Q: What is the target, and where is the site?

A: It is a bacterial DUF4864 domain-containing protein, possibly just one domain of it. The site spans helices, a strand and a loop. All structures and binding outcomes here are computed, not measured.

Q: The target sequence is: MTTADEAAIADIIQQQLAAFQADDAELAFSFASPDIQAQFQTADQFMGMVQTMYEPVYRPQSVEFGAIQFIRGRPVQAVTVLGPTGTWVTAYYQMEKQPDDTWRIAGCVLAPVEGETI

The starting binder, a nanobody, is: QVQLVESGGGLVQAGGSLRLSCAASGFTSSLKQMAWFRRAPGKEREFVAAINLAGGSTFYTDSVKGRFTISRDHAKNTVSLQMNSLRPEDTAVYYCAAADFVKIPGITSDYDYWGQGTRVTVSA

Predicted starting complex, target first:
Amino acid sequence: MTTADEAAIADIIQQQLAAFQADDAELAFSFASPDIQAQFQTADQFMGMVQTMYEPVYRPQSVEFGAIQFIRGRPVQAVTVLGPTGTWVTAYYQMEKQPDDTWRIAGCVLAPVEGETI
Amino acid sequence: QVQLVESGGGLVQAGGSLRLSCAASGFTSSLKQMAWFRRAPGKEREFVAAINLAGGSTFYTDSVKGRFTISRDHAKNTVSLQMNSLRPEDTAVYYCAAADFVKIPGITSDYDYWGQGTRVTVSA
């Protein structure tokens, strides 16, 4: 994985976070992998899911990029966010390189920051 | 480990209603999301509805919005799917799934625990 790849991955995630802030459903959806796009059918359905189930990344108070790890041959970017209710959550973005060498988000797993939910 | 058992499936006429239930047992305190999927004959499993167990936020696939309602009974550790205005296209085996982390609904490999399924048949 190159430094250019790492920068491109971070850029894609930053653009999607900005699209959430702007409520730009089409743009936010455009960063999702083809499989995610097929699952949700429309940008509005995708945004509805994010608003209801991914609130910490929809409206974060703070965003901190962490390390990239490879899990099952896929880069996973950790992004730690402070959610709108004041709880710290780490979003693990599973990234997928497309045939045209661009990057898309293929998954996002939210996990509590260690010690946060005990 | 967590075990999921679905119930409430059966035969119903189009326009009718059914209520599915999913009982979770075992180490259920770690669960963050529960979901319903379905598989029609000859098709792949598809997402139906999900609920975040903290706060109760819900999400539905478009074809069931306004007709199906996912809900949780905290006292019984049970998630239900109320299915109204049923159509023949809703005929499928319905599966309960659960995850230890909040996940994007509809990605089957992201769910850690699965039930055995309950069959729903909607006759024309």

Numbering runs sequentially along each chain, without an antibody scheme. In CDR3, binder Ile104 contacts target Ile36, Phe40, Met49, Tyr54 and Gly107. Does I104L improve predicted binding, or is it a liability?

A: It's a predicted liability, so Ile104 stays. No reliable pose emerges, suggesting that side-chain branching matters in this background.

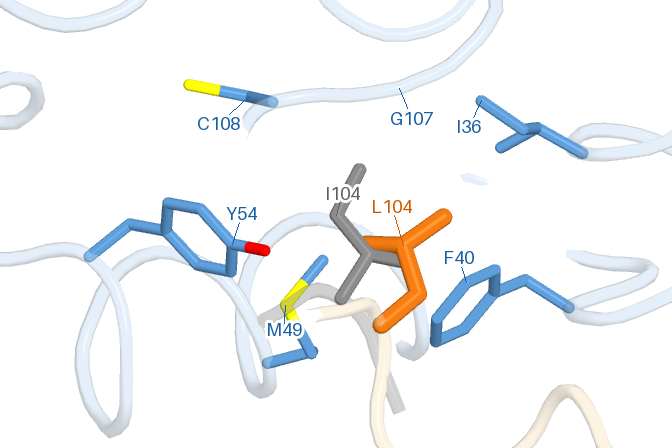
I104L beside target Ile36, Phe40, Met49 and Tyr54, with the old side chain gray, the new orange and target residues blue. These views use one predicted model apiece and draw its polar contacts as dashes; the discussion ignores those that don't recur across predictions.

Q: Binder Gln33 in CDR1 touches target Met53, while Pro105 in CDR3 touches target Phe40, Met49 and Met53. Is the effect of Q33H with P105E positive, negative or null?

A: Negative for predicted affinity, with an uncertain pose. Burying glutamate among nonpolar residues may be costly, but neither mutation is isolated.

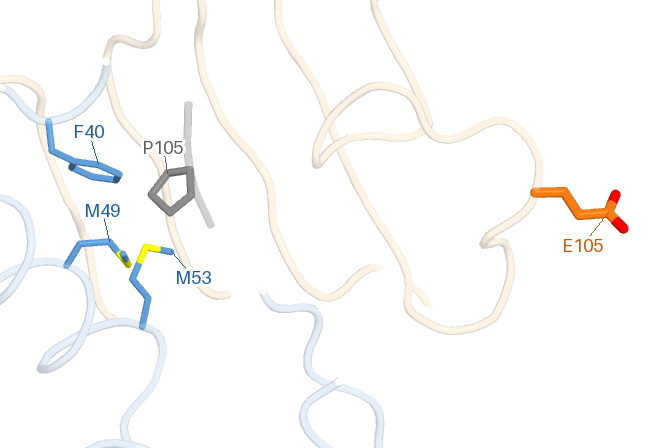
P105E overlaid on the earlier pose, near target Phe40, Met49 and Met53.

Q: Binder Gly55 in CDR2 has no steady contact. Val102 in CDR3 touches target Tyr54 and Leu110, pairing backbones with the latter. Is G55R with V102I an upgrade?

A: Yes, a predicted upgrade, and both carry forward. Arg55 forms a salt bridge with target Glu55 and hydrogen-bonds to target Thr85. Ile102 keeps the Leu110 contacts, while binder Asn52 loses target Met53. The new polar contacts may help, though either mutation could be responsible.

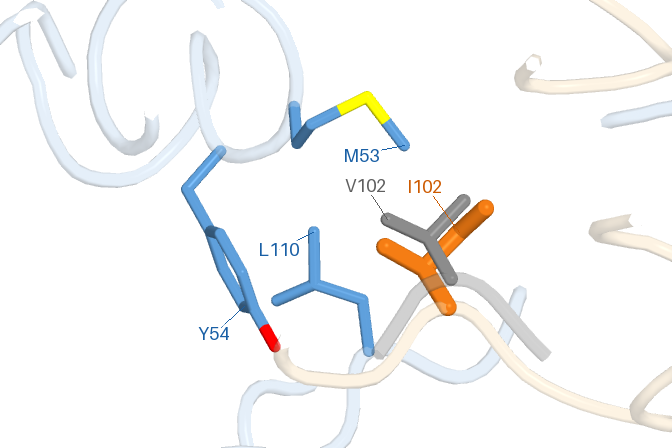
V102I beside target Met53, Tyr54 and Leu110.

Q: Binder Ile102 rests on target Leu110, and Gly106 in CDR3 grazes target Gln39. Does I102F with G106S help or hurt?

A: It hurts predicted binding badly, leaving no dependable pose. The ring may disrupt backbone pairing, or serine may restrict the loop.

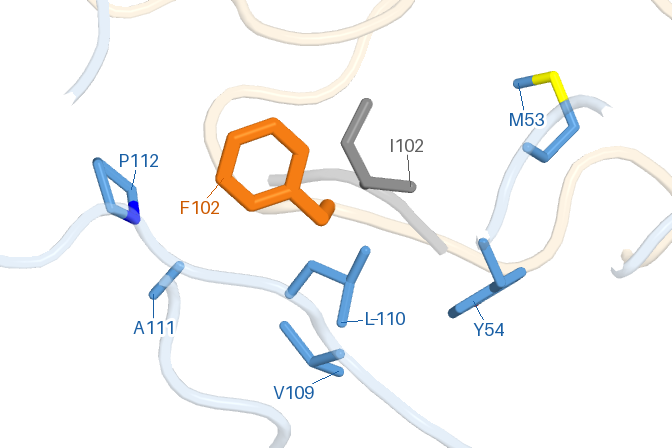
I102F overlaid on the earlier pose, near target Tyr54, Val109 and Leu110.

Q: What effect does G106F alone have, next to target Gln39?

A: A strongly negative one on predicted affinity, with no clear pose. The loop may need glycine's smallness or flexibility.

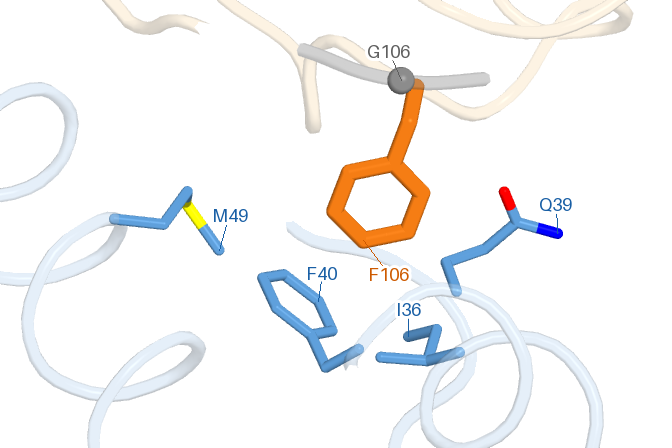
G106F beside target Ile36, Gln39 and Phe40.

Q: The backbones of binder Thr58 in CDR2 and Ile102 hydrogen-bond to target Thr52 and Leu110, respectively. Is T58H with I102W an upgrade over the best design so far?

A: No, it's a steep predicted downgrade without a settled pose. Tryptophan may crowd the target strand, though histidine could also contribute.

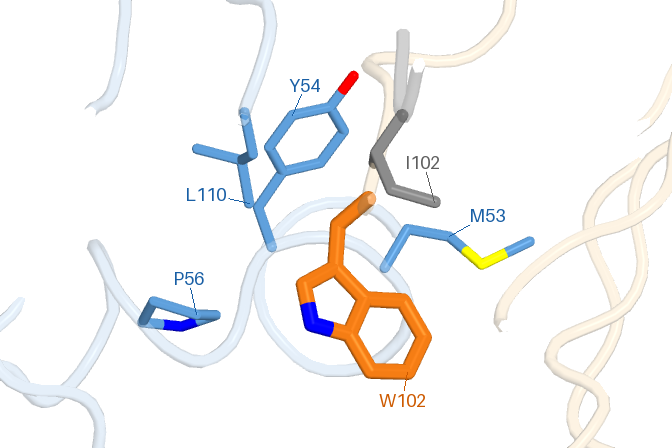
I102W beside target Met53, Tyr54 and Leu110.

Q: Binder Pro105 now rests against target Met49. Is P105M an improvement or a liability?

A: A major predicted liability, and the pose is uncertain. Methionine is also nonpolar, so proline's shape and rigidity probably matter.

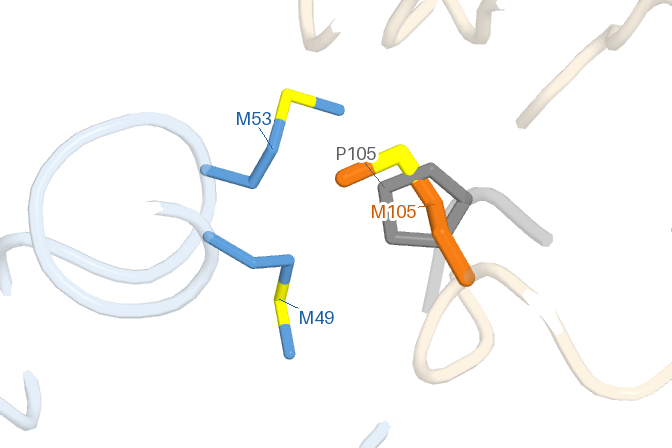
P105M beside target Met49 and Met53.

Q: In CDR3, binder Phe101 contacts target Val109 and Ala111, while binder Thr108 has no steady partner. Is the effect of F101Y with T108E positive, negative or null?

A: About null for predicted affinity, so neither is kept. Tyr101 retains both contacts, Glu108 finds no partner, and binder Lys32 gains target Ile118. The similar ring probably does the same job.

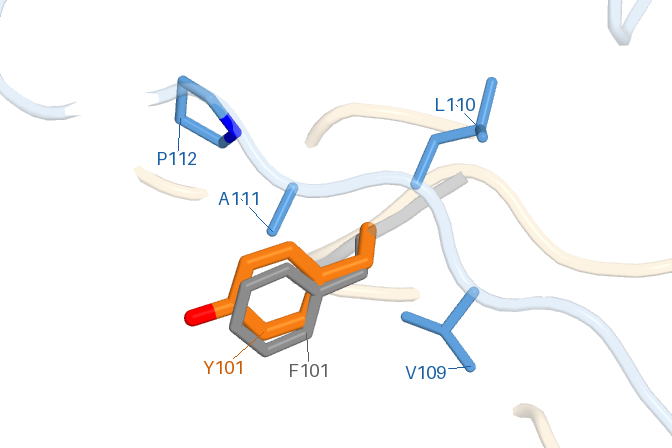
F101Y beside target Val109 and Ala111.

Q: Binder Ala54 in CDR2 brushes target Ile118, and binder Ile102 pairs with target Leu110. Is A54Y with I102V an upgrade?

A: No, it's a large predicted downgrade, with no trustworthy pose. Valine fits the starting design, which casts suspicion on the bulky tyrosine without proving it responsible.

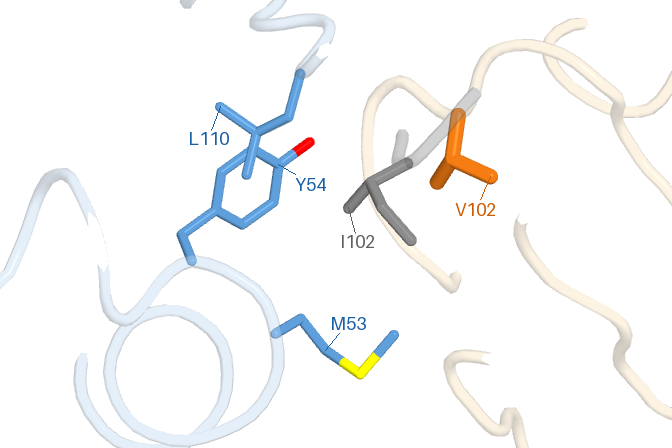
I102V overlaid on the earlier pose, near target Met53, Tyr54 and Leu110.

Q: Binder Ile107 in CDR3 now only grazes target Gln39. Does I107F help or hurt?

A: It improves predicted binding and is kept. Phe107 lies against target Asp35, Ile36 and Gln39, probably covering more of the helix with its broad ring. Binder Lys32 and Phe59 also gain target Ile118 and Gln45, respectively.

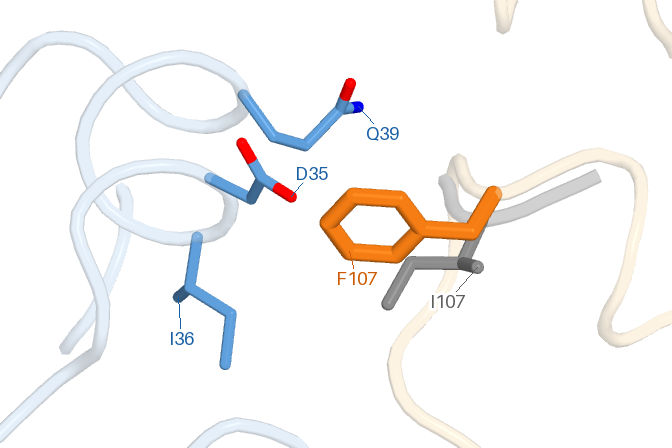
I107F beside target Asp35, Ile36 and Gln39.

Q: Binder Arg55 has a salt bridge to target Glu55. What is the effect of R55D?

A: Strongly negative for predicted affinity, with an unresolved pose. Reversing the charge probably turns attraction into repulsion.

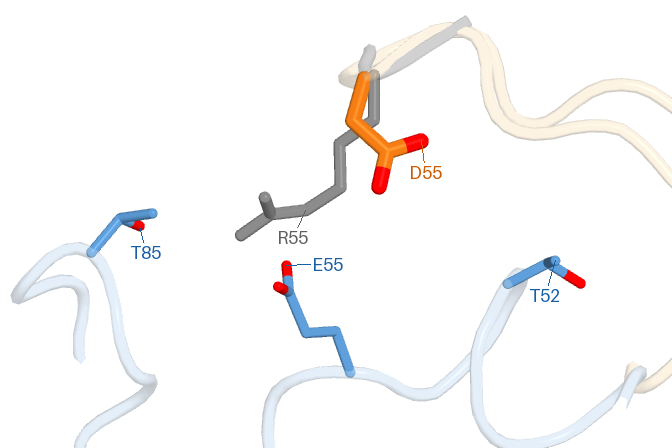
R55D overlaid on the earlier pose, near target Thr52, Glu55 and Thr85.

Q: Binder Lys103 in CDR3 leans on target Val109. Is K103V an upgrade?

A: Yes, a predicted upgrade, and it carries forward. Val103 only brushes target Tyr54, Cys108 and Val109, and binder Ile104 loses target Met49, so contacts don't explain the gain. Valine may favor an extended backbone.

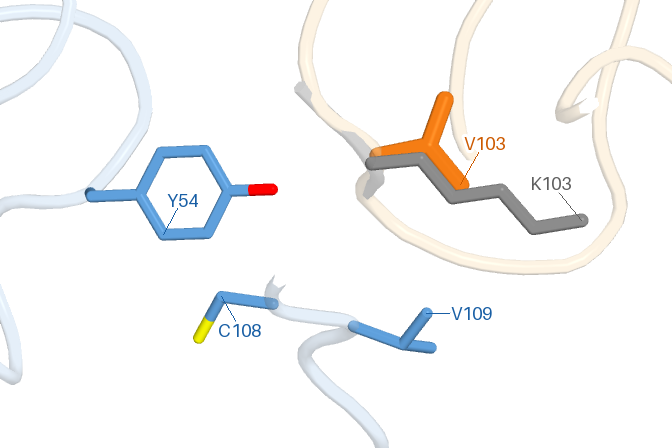
K103V beside target Tyr54, Cys108 and Val109.

Q: Binder Phe59 in CDR2 covers target Phe40, Gln45, Gly48, Met49 and Met53. Binder Ile102 touches target Tyr54, Leu110 and Ile118. Is F59R with I102M an improvement or a liability?

A: A severe predicted liability, lacking a reliable pose. Arginine probably suits that largely nonpolar patch poorly, though methionine may share the blame.

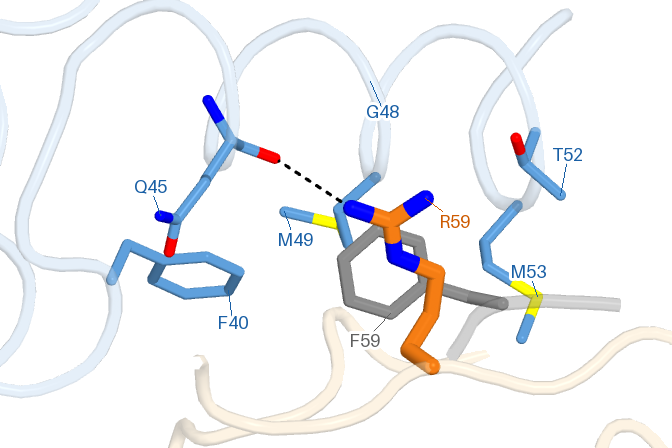
F59R beside target Phe40, Gln45, Met49 and Met53.

Q: Binder Gln33 still touches target Met53. Is the effect of Q33D positive, negative or null?

A: Sharply negative for modelled binding, and the pose is unclear. Shorter, charged aspartate is plausibly a poor neighbor for methionine.

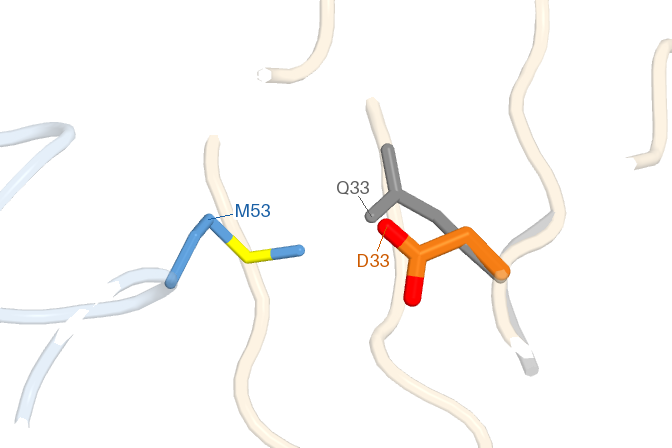
Q33D overlaid on the earlier pose, near target Met53.

Q: Binder Phe101 contacts target Val109 and Ala111, and binder Ile104 contacts target Ile36, Phe40, Tyr54 and Gly107. Is F101M with I104L an upgrade?

A: Yes, a predicted upgrade, and both are kept. Met101 adds target Leu110. Leu104 trades target Phe40 for Met49 and retains a backbone hydrogen bond to Tyr54. Since I104L alone sets the starting design back, either methionine outweighs its cost or the altered loop accommodates leucine better.

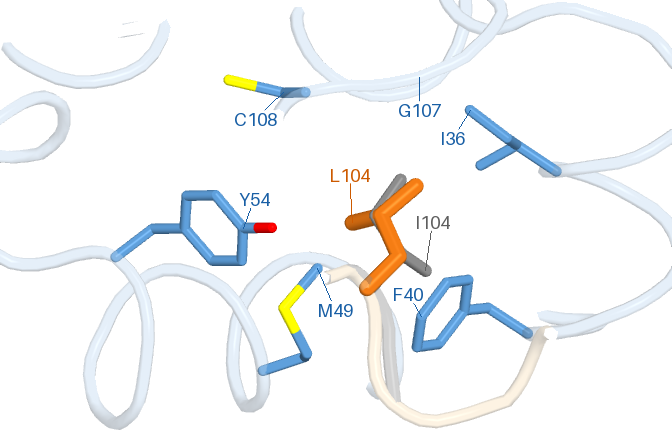
I104L beside target Ile36, Phe40, Met49 and Tyr54.

Q: Binder Ala54 now has no steady contact. Does A54R help or hurt?

A: Neither; the variant is predicted to be about neutral, so alanine stays. Arginine finds no lasting partner either, which probably explains it.

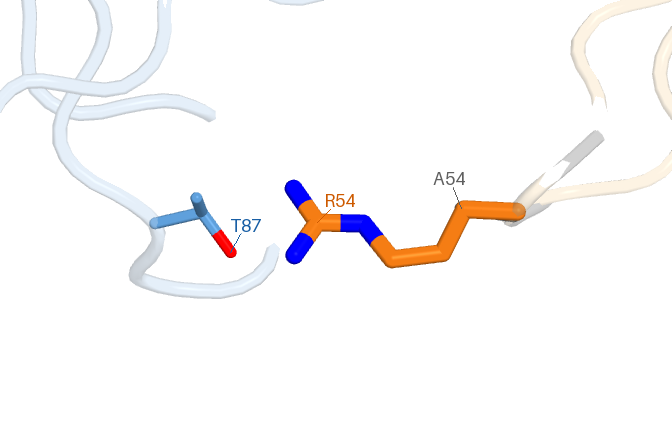
A54R beside target Thr87.

Q: Binder Pro105 touches target Met49, and binder Gly106 skims target Gln39. What is the effect of P105L with G106K?

A: Strongly negative for predicted affinity, with no settled pose. Losing the proline and glycine may distort the loop, consistent with the single mutations at each position.

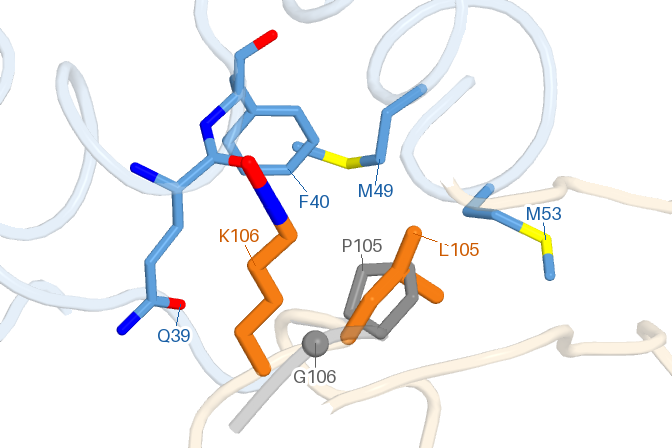
P105L and G106K beside target Gln39, Phe40, Met49 and Met53.

Q: Which design is best overall?

A: The one carrying G55R, F101M, V102I, K103V, I104L and I107F. It is predicted to bind far better than the start, with a confidently modelled interface.

Its sequence is: QVQLVESGGGLVQAGGSLRLSCAASGFTSSLKQMAWFRRAPGKEREFVAAINLARGSTFYTDSVKGRFTISRDHAKNTVSLQMNSLRPEDTAVYYCAAADMIVLPGFTSDYDYWGQGTRVTVSA

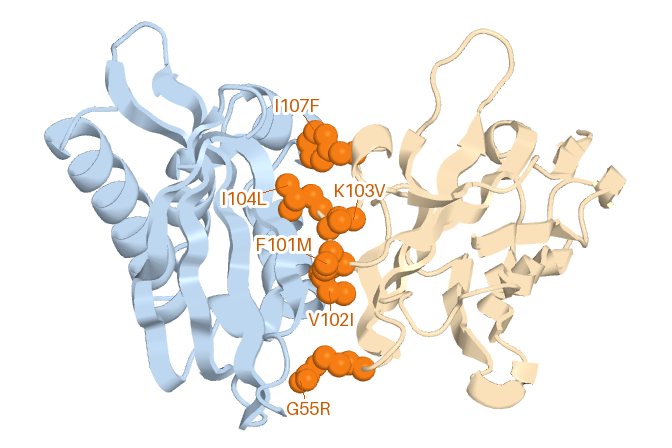
The final complex, with the target pale blue, the binder pale orange and side chains that differ from the start as orange spheres.

Q: What does this target want from a binder?

A: The predictions favor a largely nonpolar CDR3. Binder Met101 and Ile102 lie along the target strand, with a backbone hydrogen bond from Ile102 to target Leu110, and valine is preferred to lysine at 103. Binder Leu104 sits among target Ile36, Met49 and Tyr54, although its merit over isoleucine is unsettled. Binder Pro105 and Gly106 appear to shape the loop.

They also favor aromatic rings at binder positions 59 and 107 against the helices, glutamine at 33 against target Met53, and arginine at 55. That arginine hydrogen-bonds to target Thr85 in the final model, while its salt bridge appears only in earlier ones.

The predictions argue against aspartate at binder positions 33 or 55 and against replacing Pro105 or Gly106. Aromatics at 102, tyrosine at 54 and arginine at 59 also look risky, though that evidence comes only from paired mutations.